# Shaping an antibody Fv against a DUF5519 family protein

The starting design is an antibody Fv that sits with its heavy-chain CDR-H3 against a histidine-rich patch of the target, while its light chain meets neighboring charged and aromatic residues. The target is a DUF5519 family protein from Xanthomonadales, possibly just one domain of it. All structures and outcomes here are computed, and none has been measured.

Target: MHALRDTLSRRLRELGVEERAWPGRDDGFASLHFRGKEFAHFHHWSEIDIRLGKDVIKRERLVRAAPSKVHPDRASGSPWFEIALNSTADVDEALRLVKLVVASMERKA

Starting design: VH: EVQLVESGGGLVQPGGSLRLSCAASGFKFSYFVMSWVRQAPGKGPEWVANINPDGTTTHYVDSVKGRFTISRDNAKNSLYLQMNSLRAEDTAVYYCARLSPDYFSPDYWGQGTLVTVSS VL: DIQMTQSPSSLSASVGDRVTVTCRASEFKEIRVNWYQQKPGKAPKVLIYATEFEESGVPSRFSGSGSGTDFTLTISSLQPEDFATYYCQQATSYPKTFGQGTKLEIK

Modelled complex:
């Protein structure tokens, strides 16, 4: 049971985000798509990775938490930003960041 | 720096056996799905096998199933490929590879070890 | 099994040219295509993953696109170091499969 992940998935679906499971993965990986384009994925049951872009990461002054087990050596210039889902505050922050990406993708559509 | 160093290649007759090894360093080996990928002369790469981080789940391309065994020793940061009942069509450079968790395909490769099966 | 068919098999081009390599999947599925570059005597190196995302450190002249069964790698302005063989690959379904390659040569 992954209540925080399930909550986030439900709220993302309400934004029009499609979650696609990978049949060959058994670690909880799923890709996240908006209007057919991948912009994020769950690394495992309790971590979301969002392609925010370097400009958004800088503008929002986001600080990477302790290194992820999945990406222990992620480069400082990466356009990807991961959030471990340990609390409802983490879910809220992930949702906030996804809303920024979805809004940007809507403007470019 | 991620490093993957293969060894154990060589010349072998059809029906023979070889054991390939790959020494990993520069990353937390036990966190990653590992893979063997081979490339026959003049051909594109061919995926051979995967093994999950804890060693409990494996997948093989059909042409090697029952003949090849992928294994790992996380304490030694090592990946292995036991190759039995070798055939001429198994002749290739064999690469050890680490799979990216994001696209489930190699993000780092070794330099490869040549296996030649000559009848 | 999903077969990946590349075209062309080889291509001659000049520095500064825009180059496009295509890859077709044998089945319509929601696959993600990766693109690898390989120089003689070296292991392949990933350029593009999940159809359109650049791997870290890859020059911006490389881009990927596609959907359905048709996928492309584009080099917007060819550089001397780009002469190599390029492979597309899918890893969404087992068995994981590569294309047969496109050799890019200097004209």
């Amino acid at each position: 049971m992954h209540a925080l992940r399930d909550t986030l998935s439900r709220r993302l679906r309400e934004l029009g985000v499609e979650e696609r499971a990978w049949p060959g993965r058994d670690d909880g990986f799923a890709s996240l798509h908006f209007r057919g384009k991948e912009f994020a994925h769950f690394h495992h049951w309790s971590e979301i990775d969002i392609r925010l872009g370097k400009d958004v990461i800088k503008r929002e002054r986001l600080v990477r938490a302790a290194p992820s087990k999945v990406h222990p050596d992620r480069a400082s210039g990466s356009p990807w930003f991961e959030i471990a889902l340990n609390s409802t505050a983490d879910v809220d922050e992930a949702l906030r960041l996804v809303k920024l990406v979805v809004a940007s993708m809507e403007r470019k559509a | 720096e991620v490093q993957l160093v293969e060894s154990g290649g060589g010349l072998v007759q059809p029906g023979g056996s070889l054991r390939l090894s790959c020494a990993a360093s520069g990353f937390k080996f036990s966190y990653f799905v590992m893979s063997w990928v081979r490339q026959a002369p003049g051909k594109g790469p061919e995926w051979v096998a995967n093994i999950n981080p804890d060693g409990t789940t494996t997948h093989y391309v059909d042409s090697v199933k029952g003949r090849f065994t992928i294994s790992r020793d996380n304490a030694k940061n090592s990946l292995y490929l036991q190759m039995n009942s070798l055939r001429a069509e198994d002749t290739a450079v064999y690469y050890c590879a680490r799979l990216s968790p994001d696209y489930f395909s190699p993000d780092y490769w070794g330099q490869g070890t040549l296996v030649t099966v000559s009848s | 099994d999903i077969q990946m068919t590349q075209s062309p098999s080889s291509l001659s081009a000049s520095v500064g040219d825009r180059v496009t390599v295509t890859c077709r999947a044998s089945e319509f599925k929601e696959i993600r295509v990766n693109w690898y570059q390989q120089k003689p005597g070296k292991a392949p190196k990933v350029l593009i993953y999940a159809t359109e995302f650049e791997e870290s450190g890859v020059p911006s002249r490389f881009s990927g696109s596609g959907s359905g069964t048709d996928f492309t790698l584009t080099i917007s302005s060819l550089q001397p170091e780009d002469f190599a063989t390029y492979y597309c690959q899918q890893a969404t379904s087992y068995p994981k499969t590569f294309g047969q390659g496109t050799k890019l040569e200097i004209k």

Numbering runs sequentially along each chain. Heavy-chain D102 hydrogen-bonds to target H41, H43 and H71, and light-chain E30, R32, E52 and E54 form salt bridges with target R20, E38, K37 and R51, respectively. Each design is built on and compared with the baseline, the best design so far.

## Light-chain R32A and Y49R

Problem: Light-chain R32 rests on target W22 and pairs with E38, while light-chain Y49 hydrogen-bonds to target W80. Is predicted binding worse or better with R32A and Y49R?

Solution: Far worse. No reliable pose emerges. Alanine cannot form the salt bridge and arginine replaces a ring with a charge, so either could be responsible.

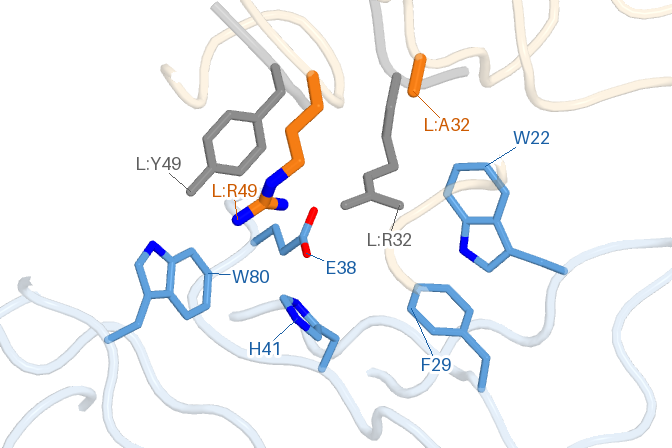
Light-chain R32A and Y49R near target W22, E38 and W80, with old side chains gray, new ones orange and target residues blue. Each close-up shows one of several predicted models, with close polar atoms joined by dashes; the text counts only contacts that most of the models share.

## Heavy-chain Y103L and light-chain Y49L

Problem: Heavy-chain Y103 grazes target W22, and light-chain Y49 bonds to target W80. Can a design with leucine at both positions out-bind the baseline in prediction?

Solution: No, it falls far short, and its placement is uncertain. Leucine lacks tyrosine's ring and hydroxyl, which may matter at either site.

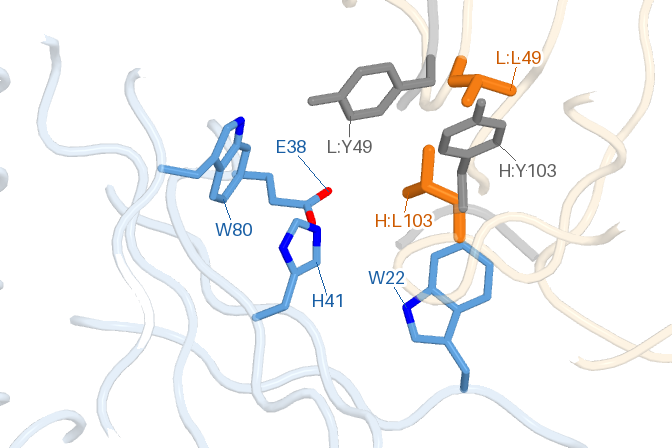
Heavy-chain Y103L and light-chain Y49L near target W22, E38, H41 and W80.

## Light-chain R32Q and F53I

Problem: Light-chain R32 contacts target W22 and E38, and light-chain F53 lies against target E38, R51 and W80. Say what R32Q and F53I do to the predicted interaction.

Solution: They loosen it greatly, leaving no dependable pose. Losing the charge, the flat ring or both probably undermines the hold around target E38.

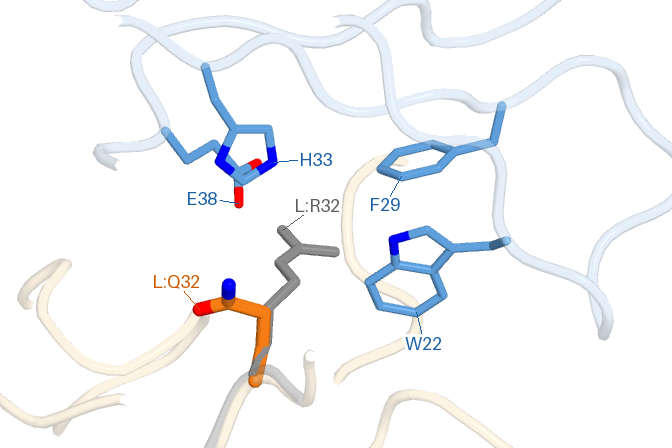
Light-chain R32Q, laid onto the earlier design's pose, near target W22 and E38.

## Heavy-chain N52G and F104I

Problem: Heavy-chain N52 has no steady contact, while heavy-chain F104 leans on target R25. Is predicted binding preserved, improved or reduced following N52G and F104I?

Solution: Reduced. G52 makes no steady contact either, and I104 only brushes R25, perhaps because a ring covers arginine better. Heavy-chain Y31 also loses target K69, and light-chain E52 approaches the like-charged target E38.

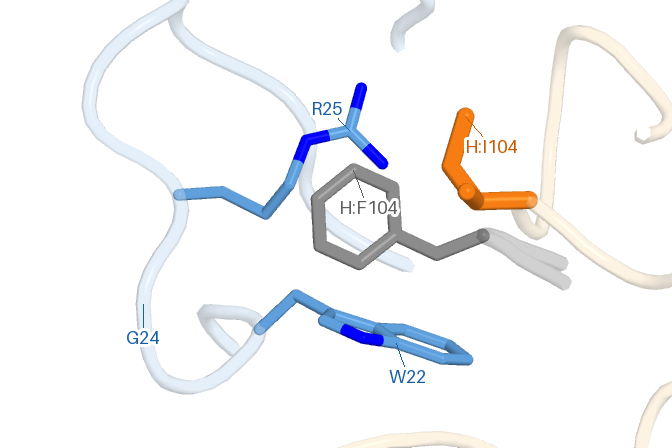
Heavy-chain F104I near target W22, G24 and R25.

## Heavy-chain V33I and light-chain E52S

Problem: Heavy-chain V33 has no lasting contact, and light-chain E52 pairs with target K37. Is modelled binding worse or better with V33I and E52S?

Solution: Worse, with no trustworthy placement. Serine gives up the salt bridge, but the bulkier isoleucine could also contribute.

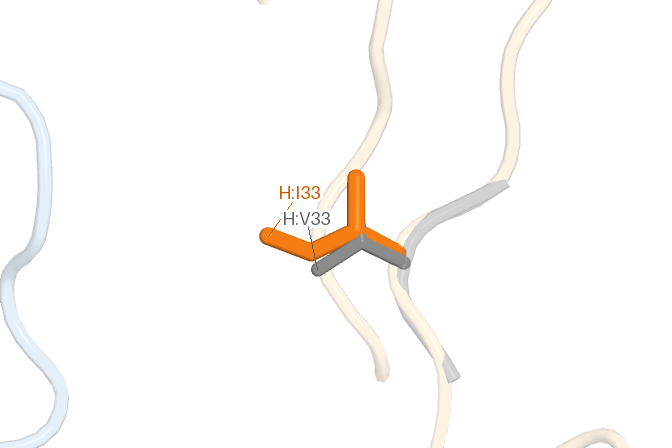
Heavy-chain V33I, laid onto the earlier design's pose, with no target residue close enough to draw.

## Heavy-chain Y31F and light-chain F53H

Problem: Heavy-chain Y31 rests on target K69, and light-chain F53 on target E38, R51 and W80. Is the Y31F and F53H design expected to out-bind the baseline?

Solution: No, it falls well short and has no clear pose. Histidine's smaller, polar ring may fit poorly, though the hydroxyl lost at position 31 remains a possible cause.

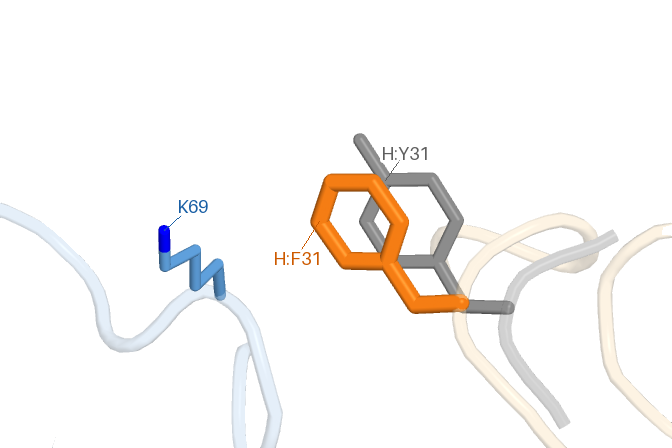
Heavy-chain Y31F beside target K69.

## Heavy-chain Y31Q and light-chain F53Y

Problem: The same two residues, touching target K69 and the E38, R51 and W80 patch, become glutamine and tyrosine. Say what this does to the computed interaction.

Solution: It loosens sharply, and the pose is unresolved. Even an added hydroxyl may crowd light-chain position 53, but Y31Q prevents a firm conclusion.

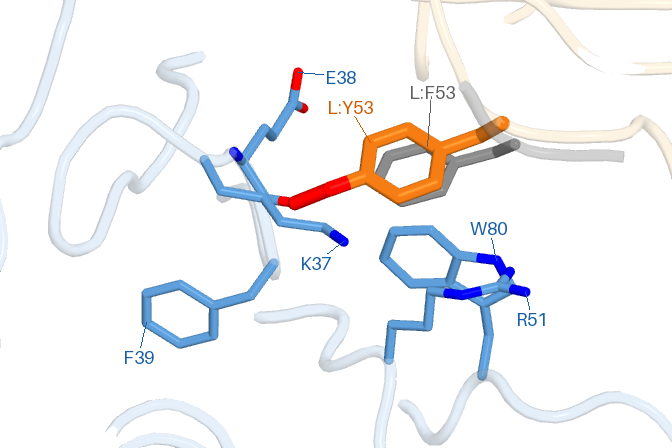
Light-chain F53Y near target E38, R51 and W80.

## Heavy-chain S100D and F104Y

Problem: Heavy-chain S100 has no steady contact, and heavy-chain F104 lies on target R25. Is predicted binding preserved, improved or reduced following S100D and F104Y?

Solution: Greatly improved, and this design becomes the baseline. D100 lightly touches target H71, while Y104 packs against both W22 and R25. Broader ring contact and an acid near a basic patch are both plausible reasons, and their shares cannot be separated.

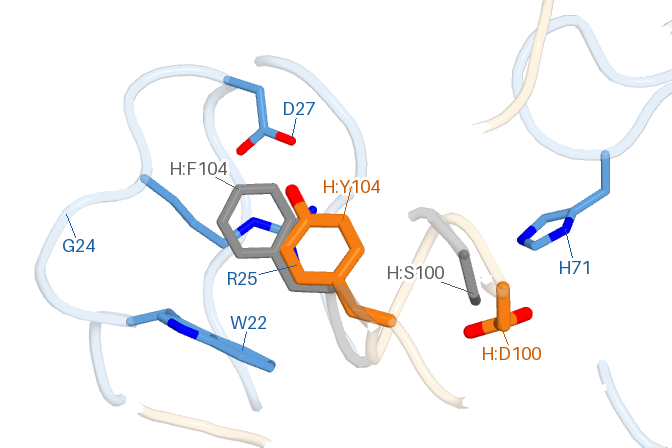
Heavy-chain S100D and F104Y near target W22, R25 and H71.

## Heavy-chain Y31F and D102K

Problem: Heavy-chain Y31 now rests on target P72. Heavy-chain D102 hydrogen-bonds to target H41, H43 and H71, and through a backbone bond to R25, though it lies near the acidic D49. Is predicted binding worse or better with Y31F and D102K?

Solution: Much worse, with no credible pose. Lysine might suit D49, but it cannot accept hydrogen bonds as aspartate does, so it probably disrupts the histidine network. Y31F may contribute.

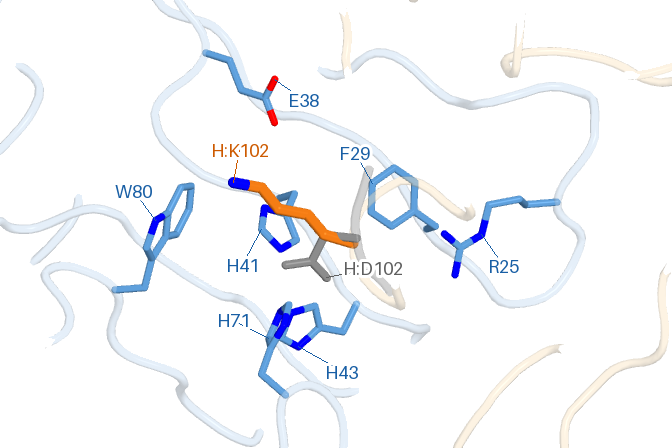
Heavy-chain D102K near target R25, H41, H43 and H71.

## Heavy-chain P106A and light-chain A91V

Problem: Heavy-chain P106 makes no steady contact, and light-chain A91 just reaches target W22. Can the P106A and A91V design out-bind the baseline in the model?

Solution: Yes, it can, and both changes are carried forward. V91 packs against target W22, and light-chain T92 trades its packing there for a backbone hydrogen bond. Valine likely fills space beside the tryptophan, although A106, still without steady contact, could help by altering the loop.

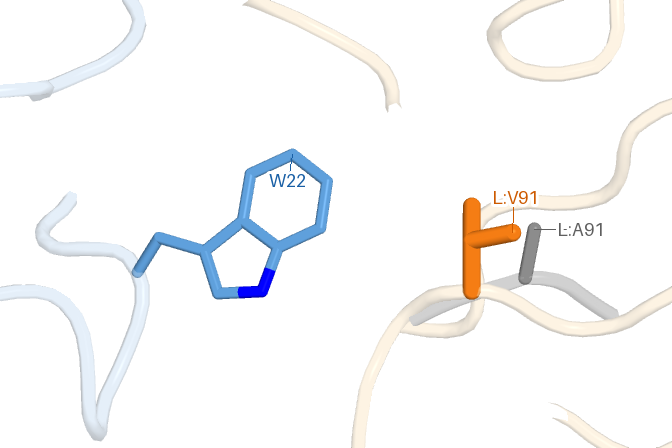
Light-chain A91V beside target W22.

## Heavy-chain F32Y and light-chain E30D

Problem: Heavy-chain F32 has no steady contact in this baseline, and light-chain E30 pairs with target R20. Say what F32Y and E30D do to the predicted interaction.

Solution: Nothing notable; the interaction holds and the baseline stays. D30 keeps the salt bridge, suggesting that either acid serves. Heavy-chain Y32 and K28 gain hydrogen bonds to target D73, with no net benefit.

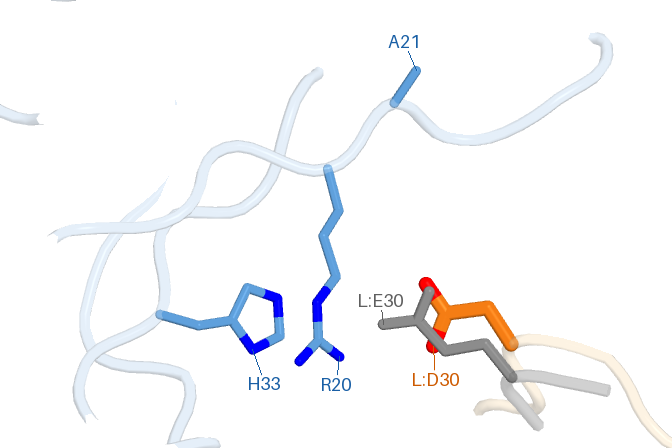
Light-chain E30D near target R20 and H33.

## Heavy-chain D102K and Y103F

Problem: Heavy-chain D102 holds the target's three histidines. Heavy-chain Y103 now nestles among target W22, F29, E38, H41 and W80, hydrogen-bonding to E38 and H41. Is computed binding preserved, improved or reduced following D102K and Y103F?

Solution: Heavily reduced, and the Fv cannot be placed reliably. Both changes remove hydrogen-bonding groups from the center of the site, which probably explains the loss.

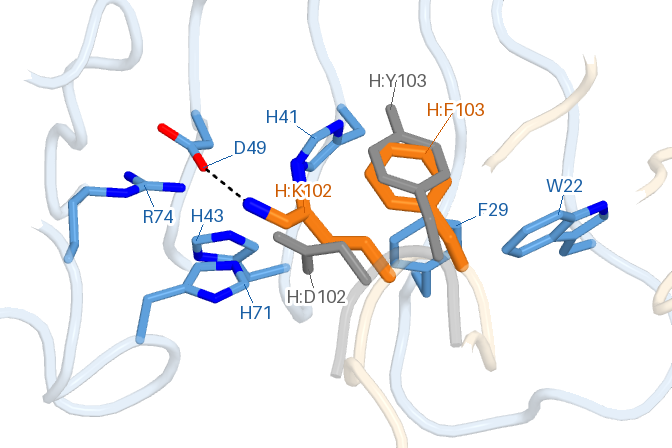
Heavy-chain D102K and Y103F near target W22, F29, H41, H43 and H71.

## Heavy-chain K28E and light-chain E52R

Problem: Heavy-chain K28 lies on target P72, and light-chain E52 now only skims target K37. Is predicted binding worse or better with K28E and E52R?

Solution: Neither; it is about unchanged, so the baseline stands. E28 loses steady contact, while R52 packs against target K37 and bonds to the E38 backbone. Light-chain Y49 gains a bond to target R51. Tolerating two charge reversals suggests that these positions are peripheral.

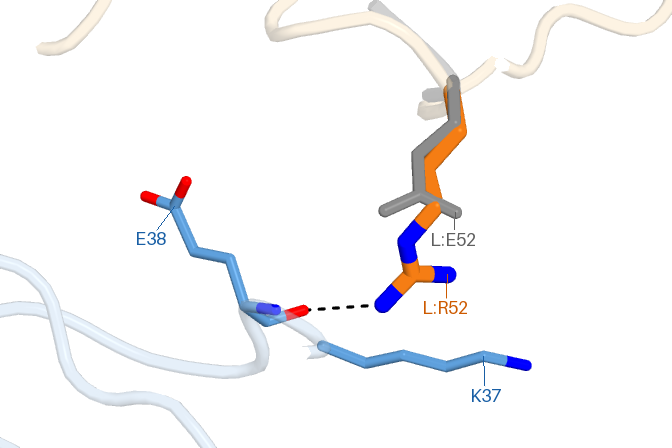
Light-chain E52R near target K37 and E38.

## Heavy-chain Y31S and P53K

Problem: Heavy-chain Y31 covers target K69 and P72, while heavy-chain P53 has no steady contact. Is the Y31S and P53K design predicted to out-bind the baseline?

Solution: No, it ties and is not kept. S31 retains target P72, and K53 grazes V70. The ring at position 31 seems dispensable here, which points toward its partner changes in the earlier losses.

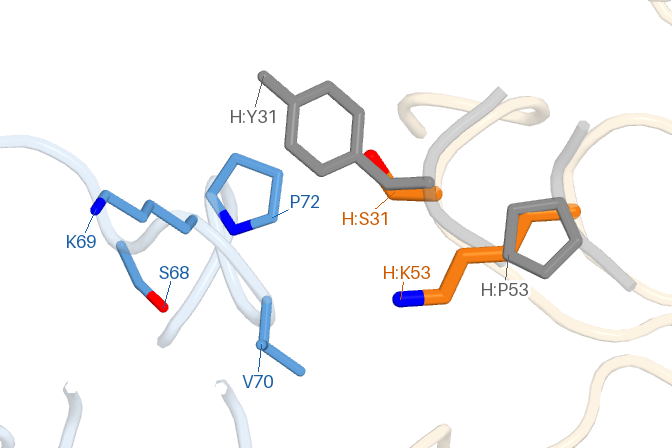
Heavy-chain Y31S and P53K near target K69, V70 and P72.

## Heavy-chain K28T and light-chain E52S

Problem: Heavy-chain K28 touches target P72, and light-chain E52 brushes target K37. Say what K28T and E52S do to the modelled interaction.

Solution: Little; it holds, and the baseline remains. T28 hydrogen-bonds to target D73, S52 has no steady contact, and heavy-chain D102 gains packing on target H71. The earlier loss involving E52S may therefore reflect V33I, or the salt bridge that E52 made then.

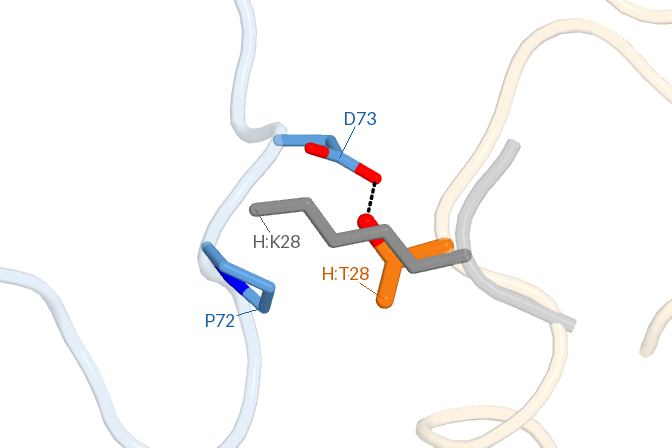
Heavy-chain K28T near target P72 and D73.

## Heavy-chain Y31N and light-chain R32M

Problem: Heavy-chain Y31 rests on target K69 and P72. Light-chain R32 lies along target W22, bonds to S31 and pairs with E38. Is predicted binding preserved, improved or reduced following Y31N and R32M?

Solution: Strongly reduced. N31 keeps only faint contacts, and M32 retains W22 but neither polar link. Heavy-chain Y104 and light-chain V91 lose target W22, though light-chain T92 gains packing there, and heavy-chain K28 loses target P72. Since serine was tolerated at position 31, the missing arginine is the likelier cause.

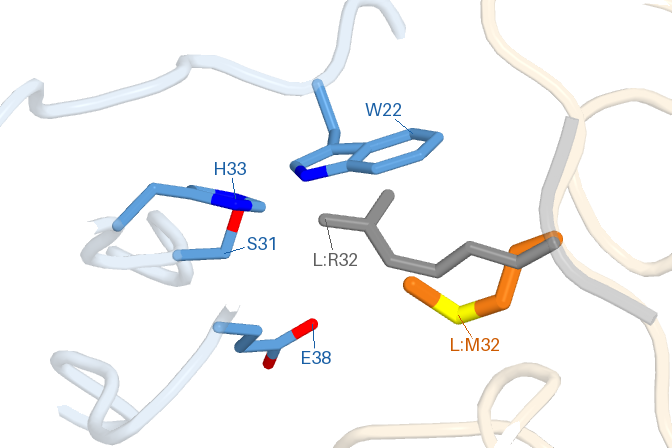
Light-chain R32M near target W22, S31 and E38.

## Light-chain E30Q and F53I

Problem: Light-chain E30 pairs with target R20, and light-chain F53 lies against target E38, R51 and W80. Is expected binding worse or better with E30Q and F53I?

Solution: Far worse. Q30 touches R20 without a salt bridge, I53 scarcely reaches its three partners, and light-chain R32 loses its bridge to target E38. The missing charge and ring may both matter.

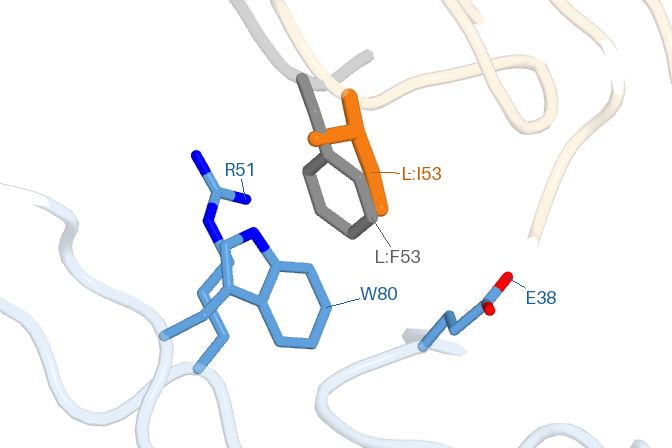
Light-chain F53I near target E38, R51 and W80.

## The final design

The best design carries heavy-chain S100D, F104Y and P106A with light-chain A91V. Its interface is confidently modelled, and its predicted binding is far better than the starting design's.

Final design: VH: EVQLVESGGGLVQPGGSLRLSCAASGFKFSYFVMSWVRQAPGKGPEWVANINPDGTTTHYVDSVKGRFTISRDNAKNSLYLQMNSLRAEDTAVYYCARLDPDYYSADYWGQGTLVTVSS VL: DIQMTQSPSSLSASVGDRVTVTCRASEFKEIRVNWYQQKPGKAPKVLIYATEFEESGVPSRFSGSGSGTDFTLTISSLQPEDFATYYCQQVTSYPKTFGQGTKLEIK

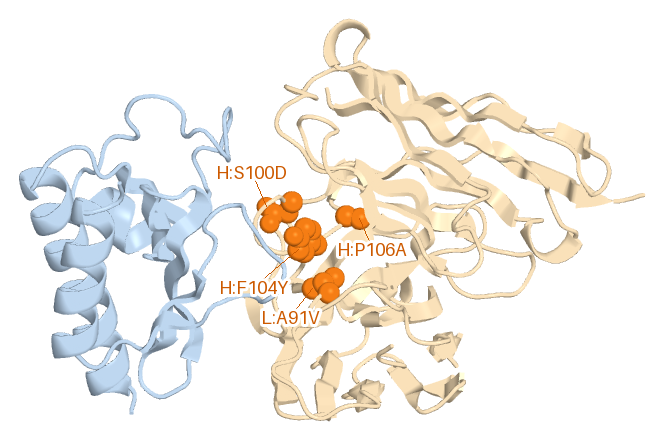
The whole final complex, with the target pale blue, the binder pale orange and side chains that differ from the start as orange spheres.

## What this target wants

Because changes come in pairs, these preferences are inferences. In the heavy chain, the predictions favor aspartate at 102 for target H41, H43 and H71, tyrosine at 103 for E38, H41 and the surrounding aromatics, and tyrosine at 104 for W22 and R25, accompanied by aspartate at 100.

In the light chain, they favor arginine at 32 for target E38 and W22, phenylalanine at 53 and tyrosine at 49 beside target W80, an acid at 30 facing target R20, and valine at 91 against target W22, accompanied by heavy-chain A106.

They argue against lysine at heavy-chain 102, giving up the rings at heavy-chain 103 and 104, neutralizing light-chain 30 or 32, and replacing light-chain Y49 or F53. Heavy-chain 28 and 31 and light-chain 52 appear more forgiving once the center is established, and extra hydrogen bonds to target D73 bring no predicted gain.